# Editing a minibinder against a Methanothermobacter protein

Our target is a predicted sensory transduction regulatory protein from Methanothermobacter.

Target sequence: MSPTSLLVVEDESIVAMDIKHRAEGLGYRVVGMAASGEEAIKLAREEKPDLILMDIVLKGEMDGIEAAEVIREEMNIPVVYLTAYSDEKTLSRAKLTGPFGYIIKPFEDRELHSAIEVALYKHRMDSKLRESEERYRALLETSPDPIILLDSDSRILFANRNVEELTGLDRKKLRGKKLSILERKGFLSREVLEKILNLMNHEHKTFEIEFVDVRGKKHHFEIHSTTLRQQPRRTSSR

Starting binder sequence: MSSYDRARLEFLRFRNPDSSELYNRIMNKAMKLFQIYIAIAEAVENGDPEEAERLLEEMERIERELEADQAELARR

Predicted structure:
């Protein structure tokens, strides 16, 4: 098995060489060193490394954050930033790019090793999860059943195509509205709405309801409620 | 206690009672896979690789079952 390949991006050659030697001592293969964002993009295309160690501050017109965005979008290669503790604005920009990690200089070999391994693991998980989520999204969107995703305040986060068909309401106009909009518009009775809201506190109960669509046609549905994510802390609800 | 970003998520399905049992199985597996997806993301965020790997194995098992159900549906 070939060792994990890295690209090191650092504009100071002595520092880049130090990082390279330390990474090689940890068992990684350094396939290139770049001194600028533009060179980093070129070498990433040529060498296709498994991971890039990228200094945020680089000389030239393109900084490390801008280079990382191009590399991620074009090549889907994980980036771990190298940063001196710099101003909050720069760090905030780096966090918005959704990096697979960052290391504050100066660092020990153990910190470098851990950051690389966590980033590689996270990238593998993210790639698998992205593929799966796209497939599940397509199932939801094309479902002949109306499907709604709600937050803890019963506000609509997502409604599939079938919901739009039945209500005549654009998904954008539904987003952020409480589920009660369906009762106010006459699609559900108040009794049905209250049953649905109470169901959200009890797992996997089903019951039949009447839904009146925008054309006045009556539909009979079984309501299924599934909790996708629990609140992080249990609180006594009263 | 500040817990601003971890909202409970609830999935509502208005199931047509005339839907085939095979289709219902497919949708139930899709919802289960979303639950597992969220749990894996949380395990990774919490630095728990053993839990993340366990959940990934479960996810892969259910994905194979879903693929089999989808293939059965396509044959009808």
């Amino acid at each position: 098995m070939s060792p994990t390949s890295l690209l090191v991006v650092e504009d100071e050659s002595i520092v880049a060489m130090d990082i390279k030697h330390r990474a090689e001592g940890l068992g990684y293969r350094v396939v290139g060193m770049a001194a600028s964002g533009e060179e980093a993009i070129k070498l990433a295309r040529e060498e296709k490394p498994d991971l890039i160690l990228m200094d945020i501050v680089l000389k030239g017109e393109m900084d490390g954050i801008e280079a990382a965005e191009v590399i991620r979008e074009e090549m889907n290669i994980p980036v771990v930033y190298l940063t001196a503790y710099s101003d909050e604005k720069t760090l905030s920009r780096a966090k918005l790019t959704g990096p697979f990690g960052y290391i504050i200089k100066p660092f020990e070999d153990r910190e470098l090793h851990s950051a690389i391994e966590v980033a590689l693991y996270k990238h593998r998980m993210d790639s698998k999860l992205r593929e799966s989520e796209e497939r599940y999204r397509a199932l939801l969107e094309t479902s002949p059943d109306p499907i709604i995703l709600l937050d803890s305040d019963s506000r609509i986060l997502f409604a599939n195509r079938n919901v739009e068909e039945l209500t005549g309401l654009d998904r954008k106009k539904l987003r952020g509205k409480k589920l009660s909009i369906l009762e106010r518009k006459g699609f559900l009775s108040r009794e049905v709405l209250e049953k649905i809201l109470n169901l959200m506190n009890h797992e996997h109960k089903t019951f039949e309801i009447e839904f009146v669509d925008v054309r006045g046609k009556k539909h009979h549905f079984e309501i299924h409620s599934t909790t996708l994510r629990q609140q992080p802390r249990r609180t006594s609800s009263r | 206690m500040s817990s601003y970003d971890r909202a409970r998520l609830e999935f509502l399905r208005f199931r047509n009672p005339d839907s085939s049992e095979l289709y219902n199985r497919i949708m139930n597996k899709a919802m289960k896979l979303f639950q597992i997806y969220i749990a894996i993301a949380e395990a990774v965020e919490n630095g728990d690789p053993e839990e993340a790997e366990r959940l990934l194995e479960e996810m892969e098992r259910i994905e194979r079952e879903l693929e089999a159900d989808q293939a059965e549906l396509a044959r009808r």

All the structures and binding effects we discuss are computed predictions rather than measurements.

## E10S, R13L and V44I

Our first mutant combines E10S, R13L and V44I, and predicted binding is essentially unchanged from the starting design, our initial reference. On the binder's strand, S10 keeps a hydrogen bond to target T227, while L13 trades a salt bridge with target D145 for nonpolar contact. Both retain their backbone hydrogen bonds, which may explain the tolerance. In the first helix, I44 meets target M125 as valine did. We keep the reference.

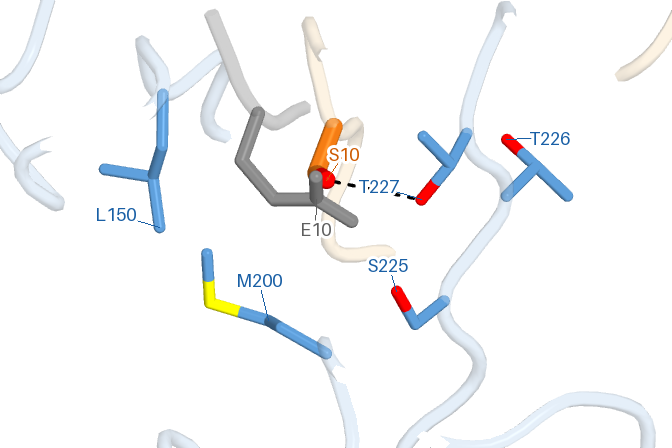
E10S near target M200, S225 and T227, with the old side chain gray, the new one orange and target residues blue. Only one of the repeated predictions is pictured each time, with dashes for its possible hydrogen bonds; the text follows the consensus of the predictions, so the two can differ.

## F14L, F34D and E53R

With F14L, F34D and E53R, predicted binding is reduced. Strand residue 14 sits in a hydrophobic patch, where leucine loses target I148 and I209 but reaches F211. In the first helix, D34 gives up the ring's contacts with target Y136 and L140. Position 53 stays peripheral. Either lost phenylalanine could be responsible, and we discard the mutant.

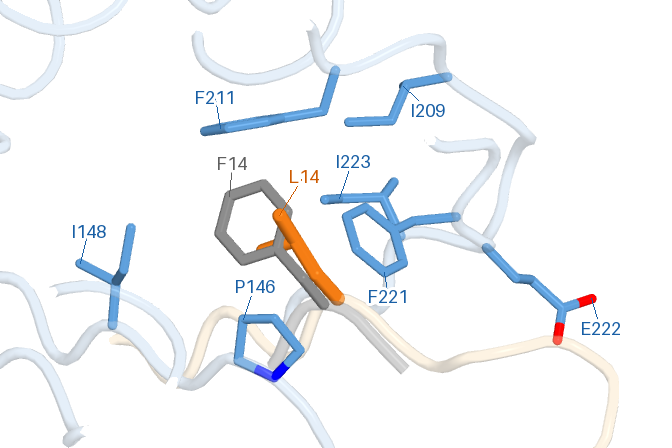
F14L among target P146, I148, I209, F211 and F221.

## A30I and L33E

Next come A30I and L33E in the first helix, leaving predicted binding about unchanged. I30 reaches target Y136, while E33 hydrogen-bonds to that tyrosine and forms a salt bridge with target R135. Binder F34, however, loses target L140, so gains and losses may cancel. The reference stands.

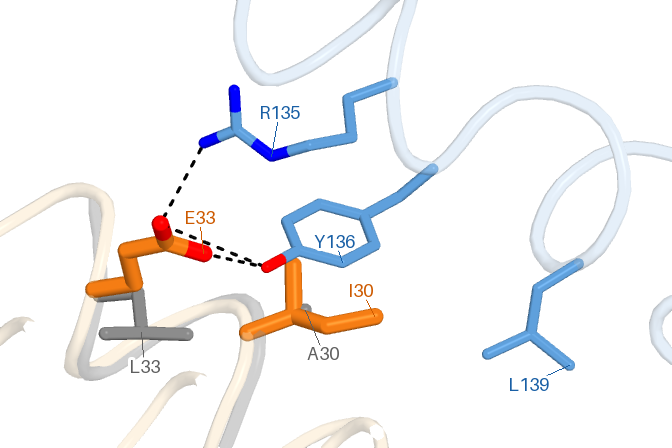
L33E and A30I beside target R135, Y136 and L139, with the old binder laid onto the new pose.

## M1R, F14W and L66E

Predicted binding is sharply reduced by M1R, F14W and L66E. Residue 1 has no lasting contact in either form, and W14 touches the same target residues as phenylalanine. In the second helix, E66 exchanges hydrophobic contact with target L139 for a salt bridge to R135. Crowding by the larger ring or loss of the leucine might matter, though the contacts don't settle it. We drop these edits.

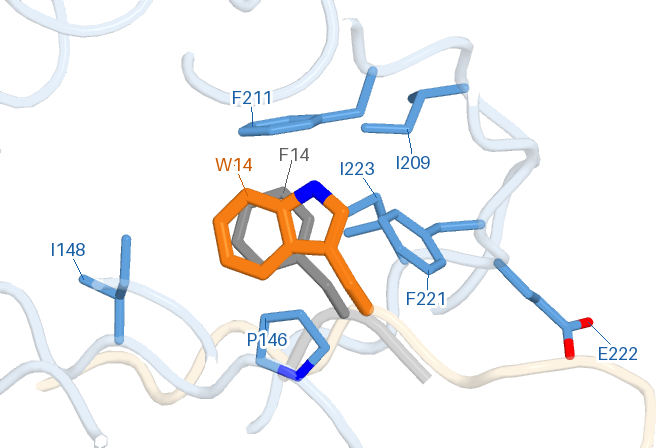
F14W among target P146, I148, I209, F221 and I223.

## E53M, E60Y and L66K

E53M, E60Y and L66K, all in the second helix, give reduced predicted binding. M53 settles against target Y121, Y60 finds no consistent partner, and K66 loses target L139. Both charged replacements at 66 thus accompany a decline, suggesting a preference for a nonpolar side chain, although neither comes alone. Our reference stays.

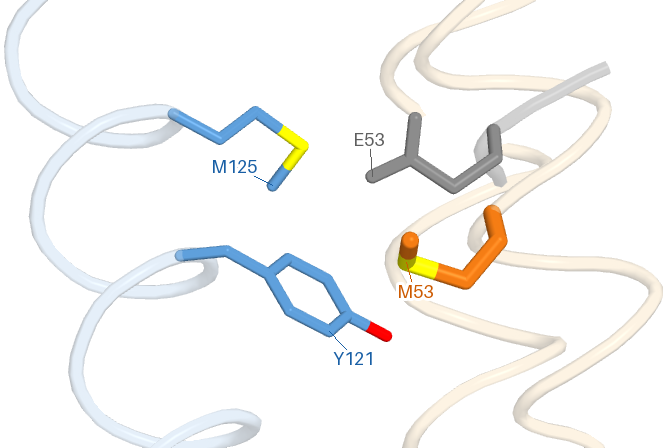
E53M near target Y121 and M125.

## R6K and F11A

Now take R6K and F11A: predicted binding is improved. In the opening loop, K6 only grazes target P232, where arginine rested. On the strand, A11 loses target L140 and I147 but keeps its backbone bond to T226. Meanwhile, binder M31, F34 and Q35 gain contacts with target L140, L228 and T226, respectively. Perhaps removing the ring lets the helix settle in, though we cannot separate the edits. This becomes our reference.

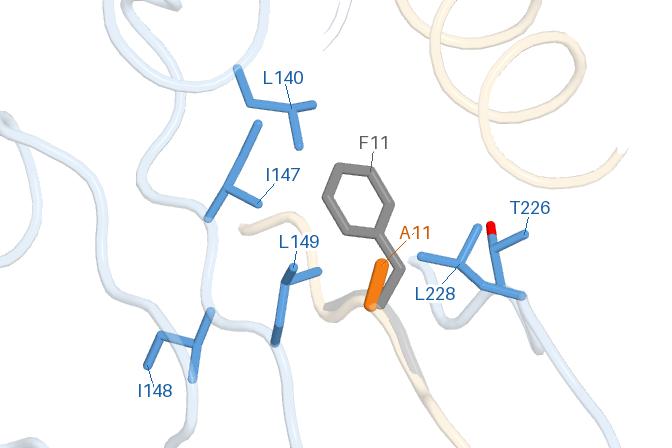
F11A near target L140, I147, T226 and L228.

## Y4R, L12V and L33G

Adding Y4R, L12V and L33G gives improved predicted binding. Loop residue 4 loses its backbone bond to target R229, and G33 largely leaves target Y136. V12 touches less of the target than leucine but retains I196, M200 and the backbone bond to I148. Binder A7 gains a backbone bond with target Q230. Valine suits strands and might favor this pairing, but the contacts offer no clear explanation. We carry all three edits forward.

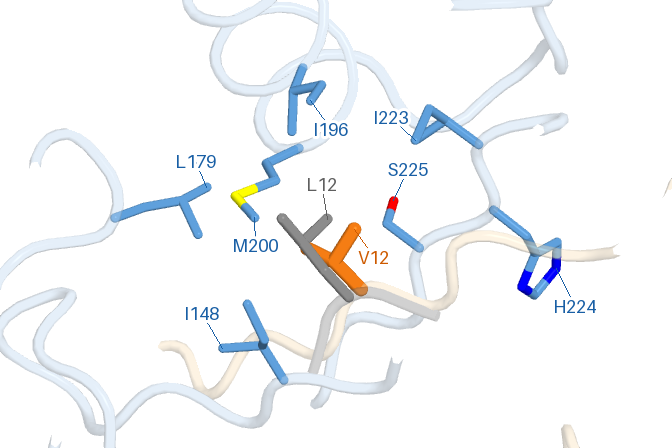
L12V near target I148, L179, I196, M200 and S225.

## N16Y and E63N

Against this new reference, N16Y and E63N leave predicted binding effectively unchanged. Just past the strand, Y16 adds contacts with target P144, H219 and F221. In the second helix, N63 loses the salt bridge to target R135 but hydrogen-bonds to S132 and Y136. That bridge may be dispensable, or the tyrosine may compensate. Neither edit is retained.

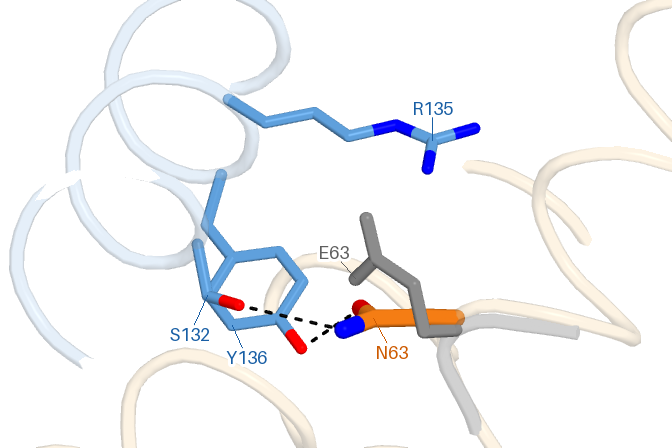
E63N beside target S132, R135 and Y136.

## L9Y and I62V

Predicted binding is also about unchanged with L9Y and I62V. Y9 exchanges target D151, S152 and Q230 for L157 while keeping its backbone bond to L228, so this end of the strand seems accommodating. Residue 62 only brushes target Y136 either way. We keep the reference.

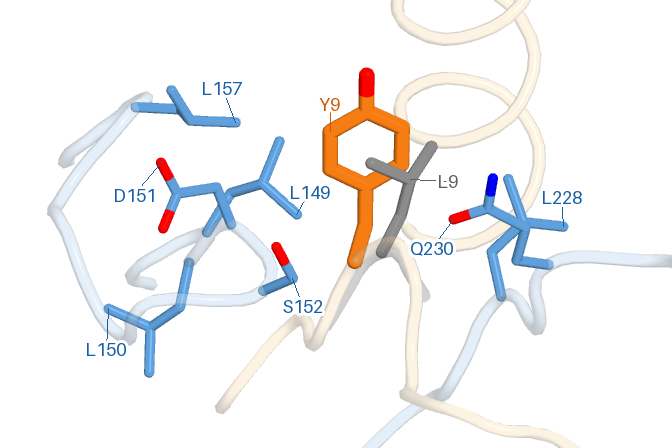
L9Y among target D151, S152, L157, L228 and Q230.

## A11H and V12A

What about A11H and V12A? Predicted binding is greatly reduced. Both strand residues keep their backbone bonds, and H11 even adds a hydrogen bond to target T226. But A12 no longer reaches target I196 or M200. Lost hydrophobic contact at 12, renewed bulk at 11, or both could explain the decline. We set the mutant aside.

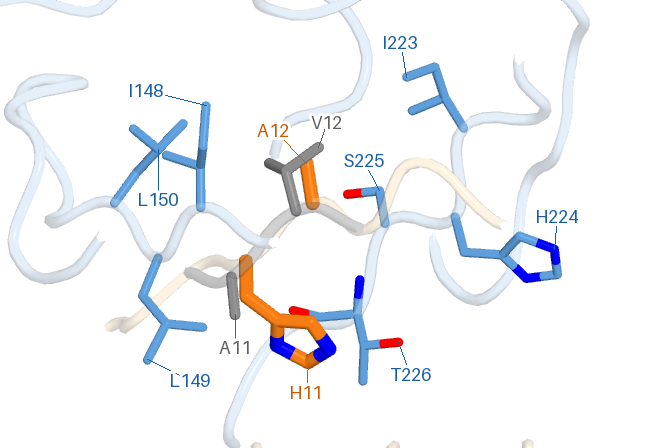
A11H and V12A beside target I148, L149 and T226.

## R13I and A39M

The pair R13I and A39M leaves predicted binding strongly reduced. I13 loses the salt bridge to target D145, while M39, in the first helix, extends its contacts from target Q230 to L228 and R229. R13L lost that bridge without an evident penalty, so suspicion falls on bulk at 39 or isoleucine's branched shape. The reference remains.

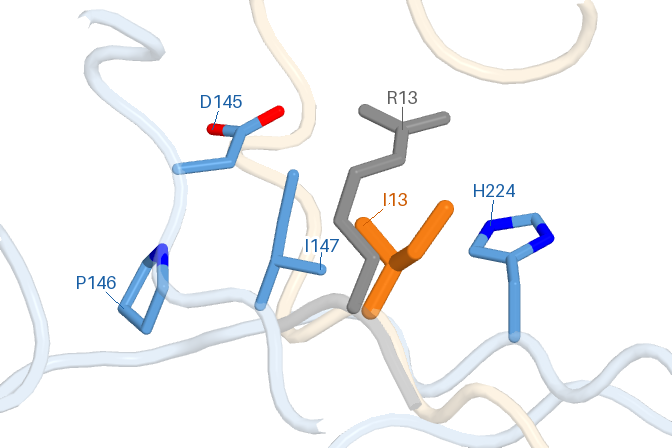
R13I near target D145, I147 and H224.

## F14M, F34W and E67D

For F14M, F34W and E67D, predicted binding is markedly reduced. M14 keeps most of its hydrophobic neighbors but loses target I196. W34 trades target E133 for R137, and D67, in the second helix, gains a salt bridge to target R135. Every replacement of F14 has accompanied a decline, suggesting that its shape matters, though the bulkier W34 may contribute here. We keep none of these edits.

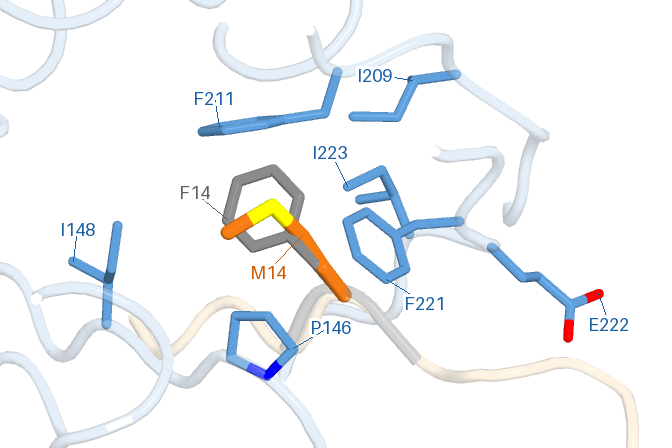
F14M among target P146, I209, F211, F221 and I223.

## E10L, R13N and E50K

E10L, R13N and E50K leave predicted binding roughly unchanged. L10 gives up its hydrogen bond to target T227 and gains nonpolar contact with L199. N13 loses the bridge to target D145, and helix residue 50 stays clear of the target. Again the strand's backbone bonds survive, and these polar side-chain contacts look optional. The reference holds.

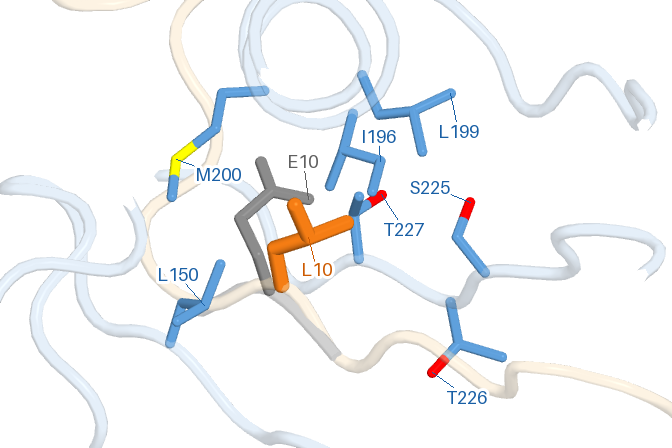
E10L near target L150, L199, M200 and T227.

## N28L, A39L and Q70Y

With N28L, A39L and Q70Y, we see reduced predicted binding. In the first helix, L28 newly reaches target H224 and T226, and L39 meets L228. Y70 stays marginal. Binder L9, however, loses target D151, L228 and Q230. As with methionine, a larger residue at 39 may displace the strand's beginning. We discard the edits.

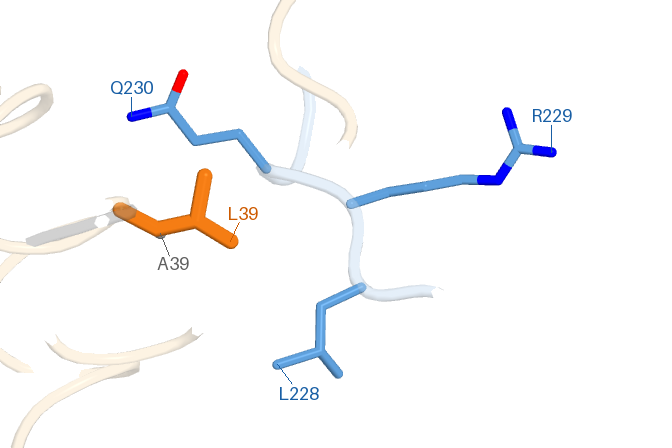
A39L beside target L228, R229 and Q230.

## F34Y, I36L and L56R

Predicted binding is nearly unchanged after F34Y, I36L and L56R. Y34 preserves the ring's contacts and adds a hydrogen bond to target E133. L36 still meets target L228, while R56, in the second helix, loses target M125. Tyrosine, close to phenylalanine in shape, seems to fit. We stay with the reference.

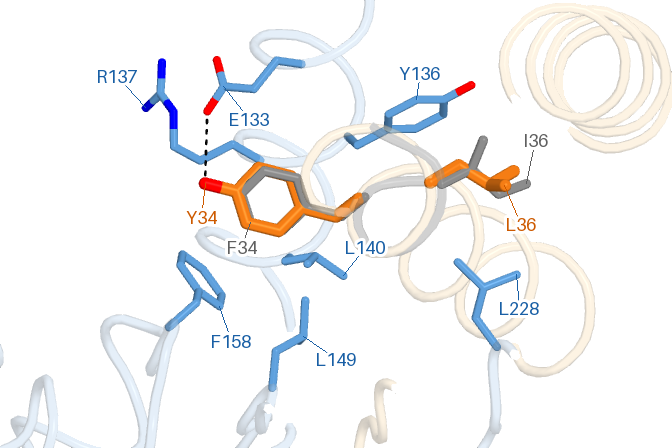
F34Y and I36L near target E133, Y136, L140, F158 and L228.

## A7F, E10D and R15M

A7F, E10D and R15M yield practically unchanged predicted binding. F7 reaches target S152 but loses the loop's backbone bond to Q230. D10 retains the hydrogen bond to target T227. At the strand's end, M15 loses the salt bridge to target E222 but keeps the backbone pairing, which may matter more. These edits are not carried forward.

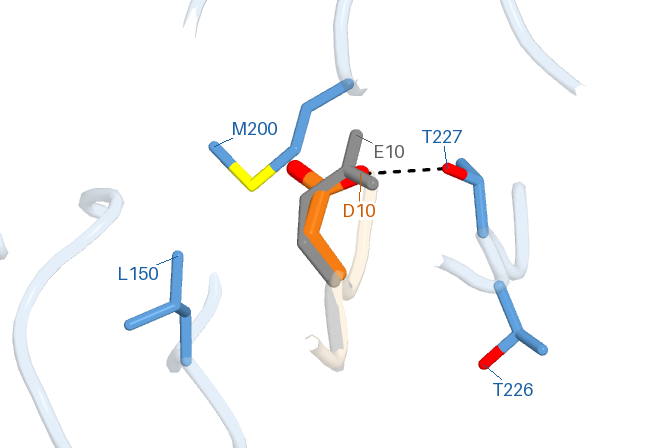
E10D near target L150, M200 and T227.

## What this target wants

Our best design carries Y4R, R6K, F11A, L12V and L33G, and its predicted binding is greatly improved over the start, with a confidently modelled interface.

Final sequence: MSSRDKARLEAVRFRNPDSSELYNRIMNKAMKGFQIYIAIAEAVENGDPEEAERLLEEMERIERELEADQAELARR

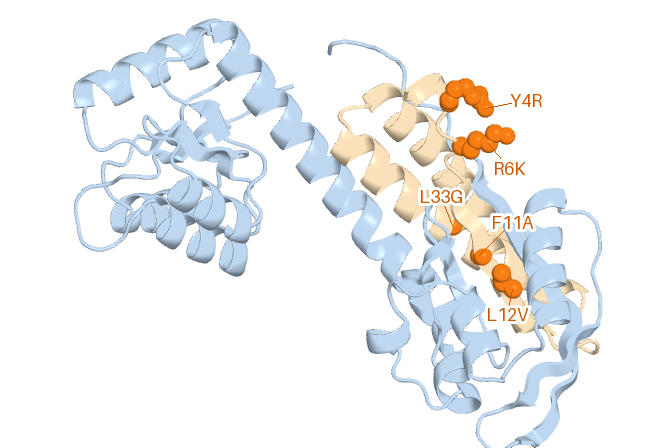
The final complex, with the target pale blue, the binder pale orange and side chains that differ from the start as orange spheres.

Since the edits come in groups, our lessons about individual positions are inferences. The predictions favor a binder strand, residues 9–15, whose backbone pairs with target P146–L150 on one side and E222–L228 on the other. Along it, they favor small alanine at 11, valine at 12 against target I196 and M200, and phenylalanine at 14 against target I209, F211 and F221. Positions 9, 10 and 15 appear more permissive, and 13 tolerates leucine or asparagine.

In the helices, the predictions favor phenylalanine or tyrosine at 34 against target Y136 and L140, alanine at 39 beside target Q230, and leucine at 66 against target L139. They argue against replacing F14, enlarging 11 while shrinking 12, adding bulk at 39, placing aspartate or tryptophan at 34, or putting charge at 66. Throughout, they seem to reward backbone pairing and well-sized hydrophobic side chains more than extra salt bridges.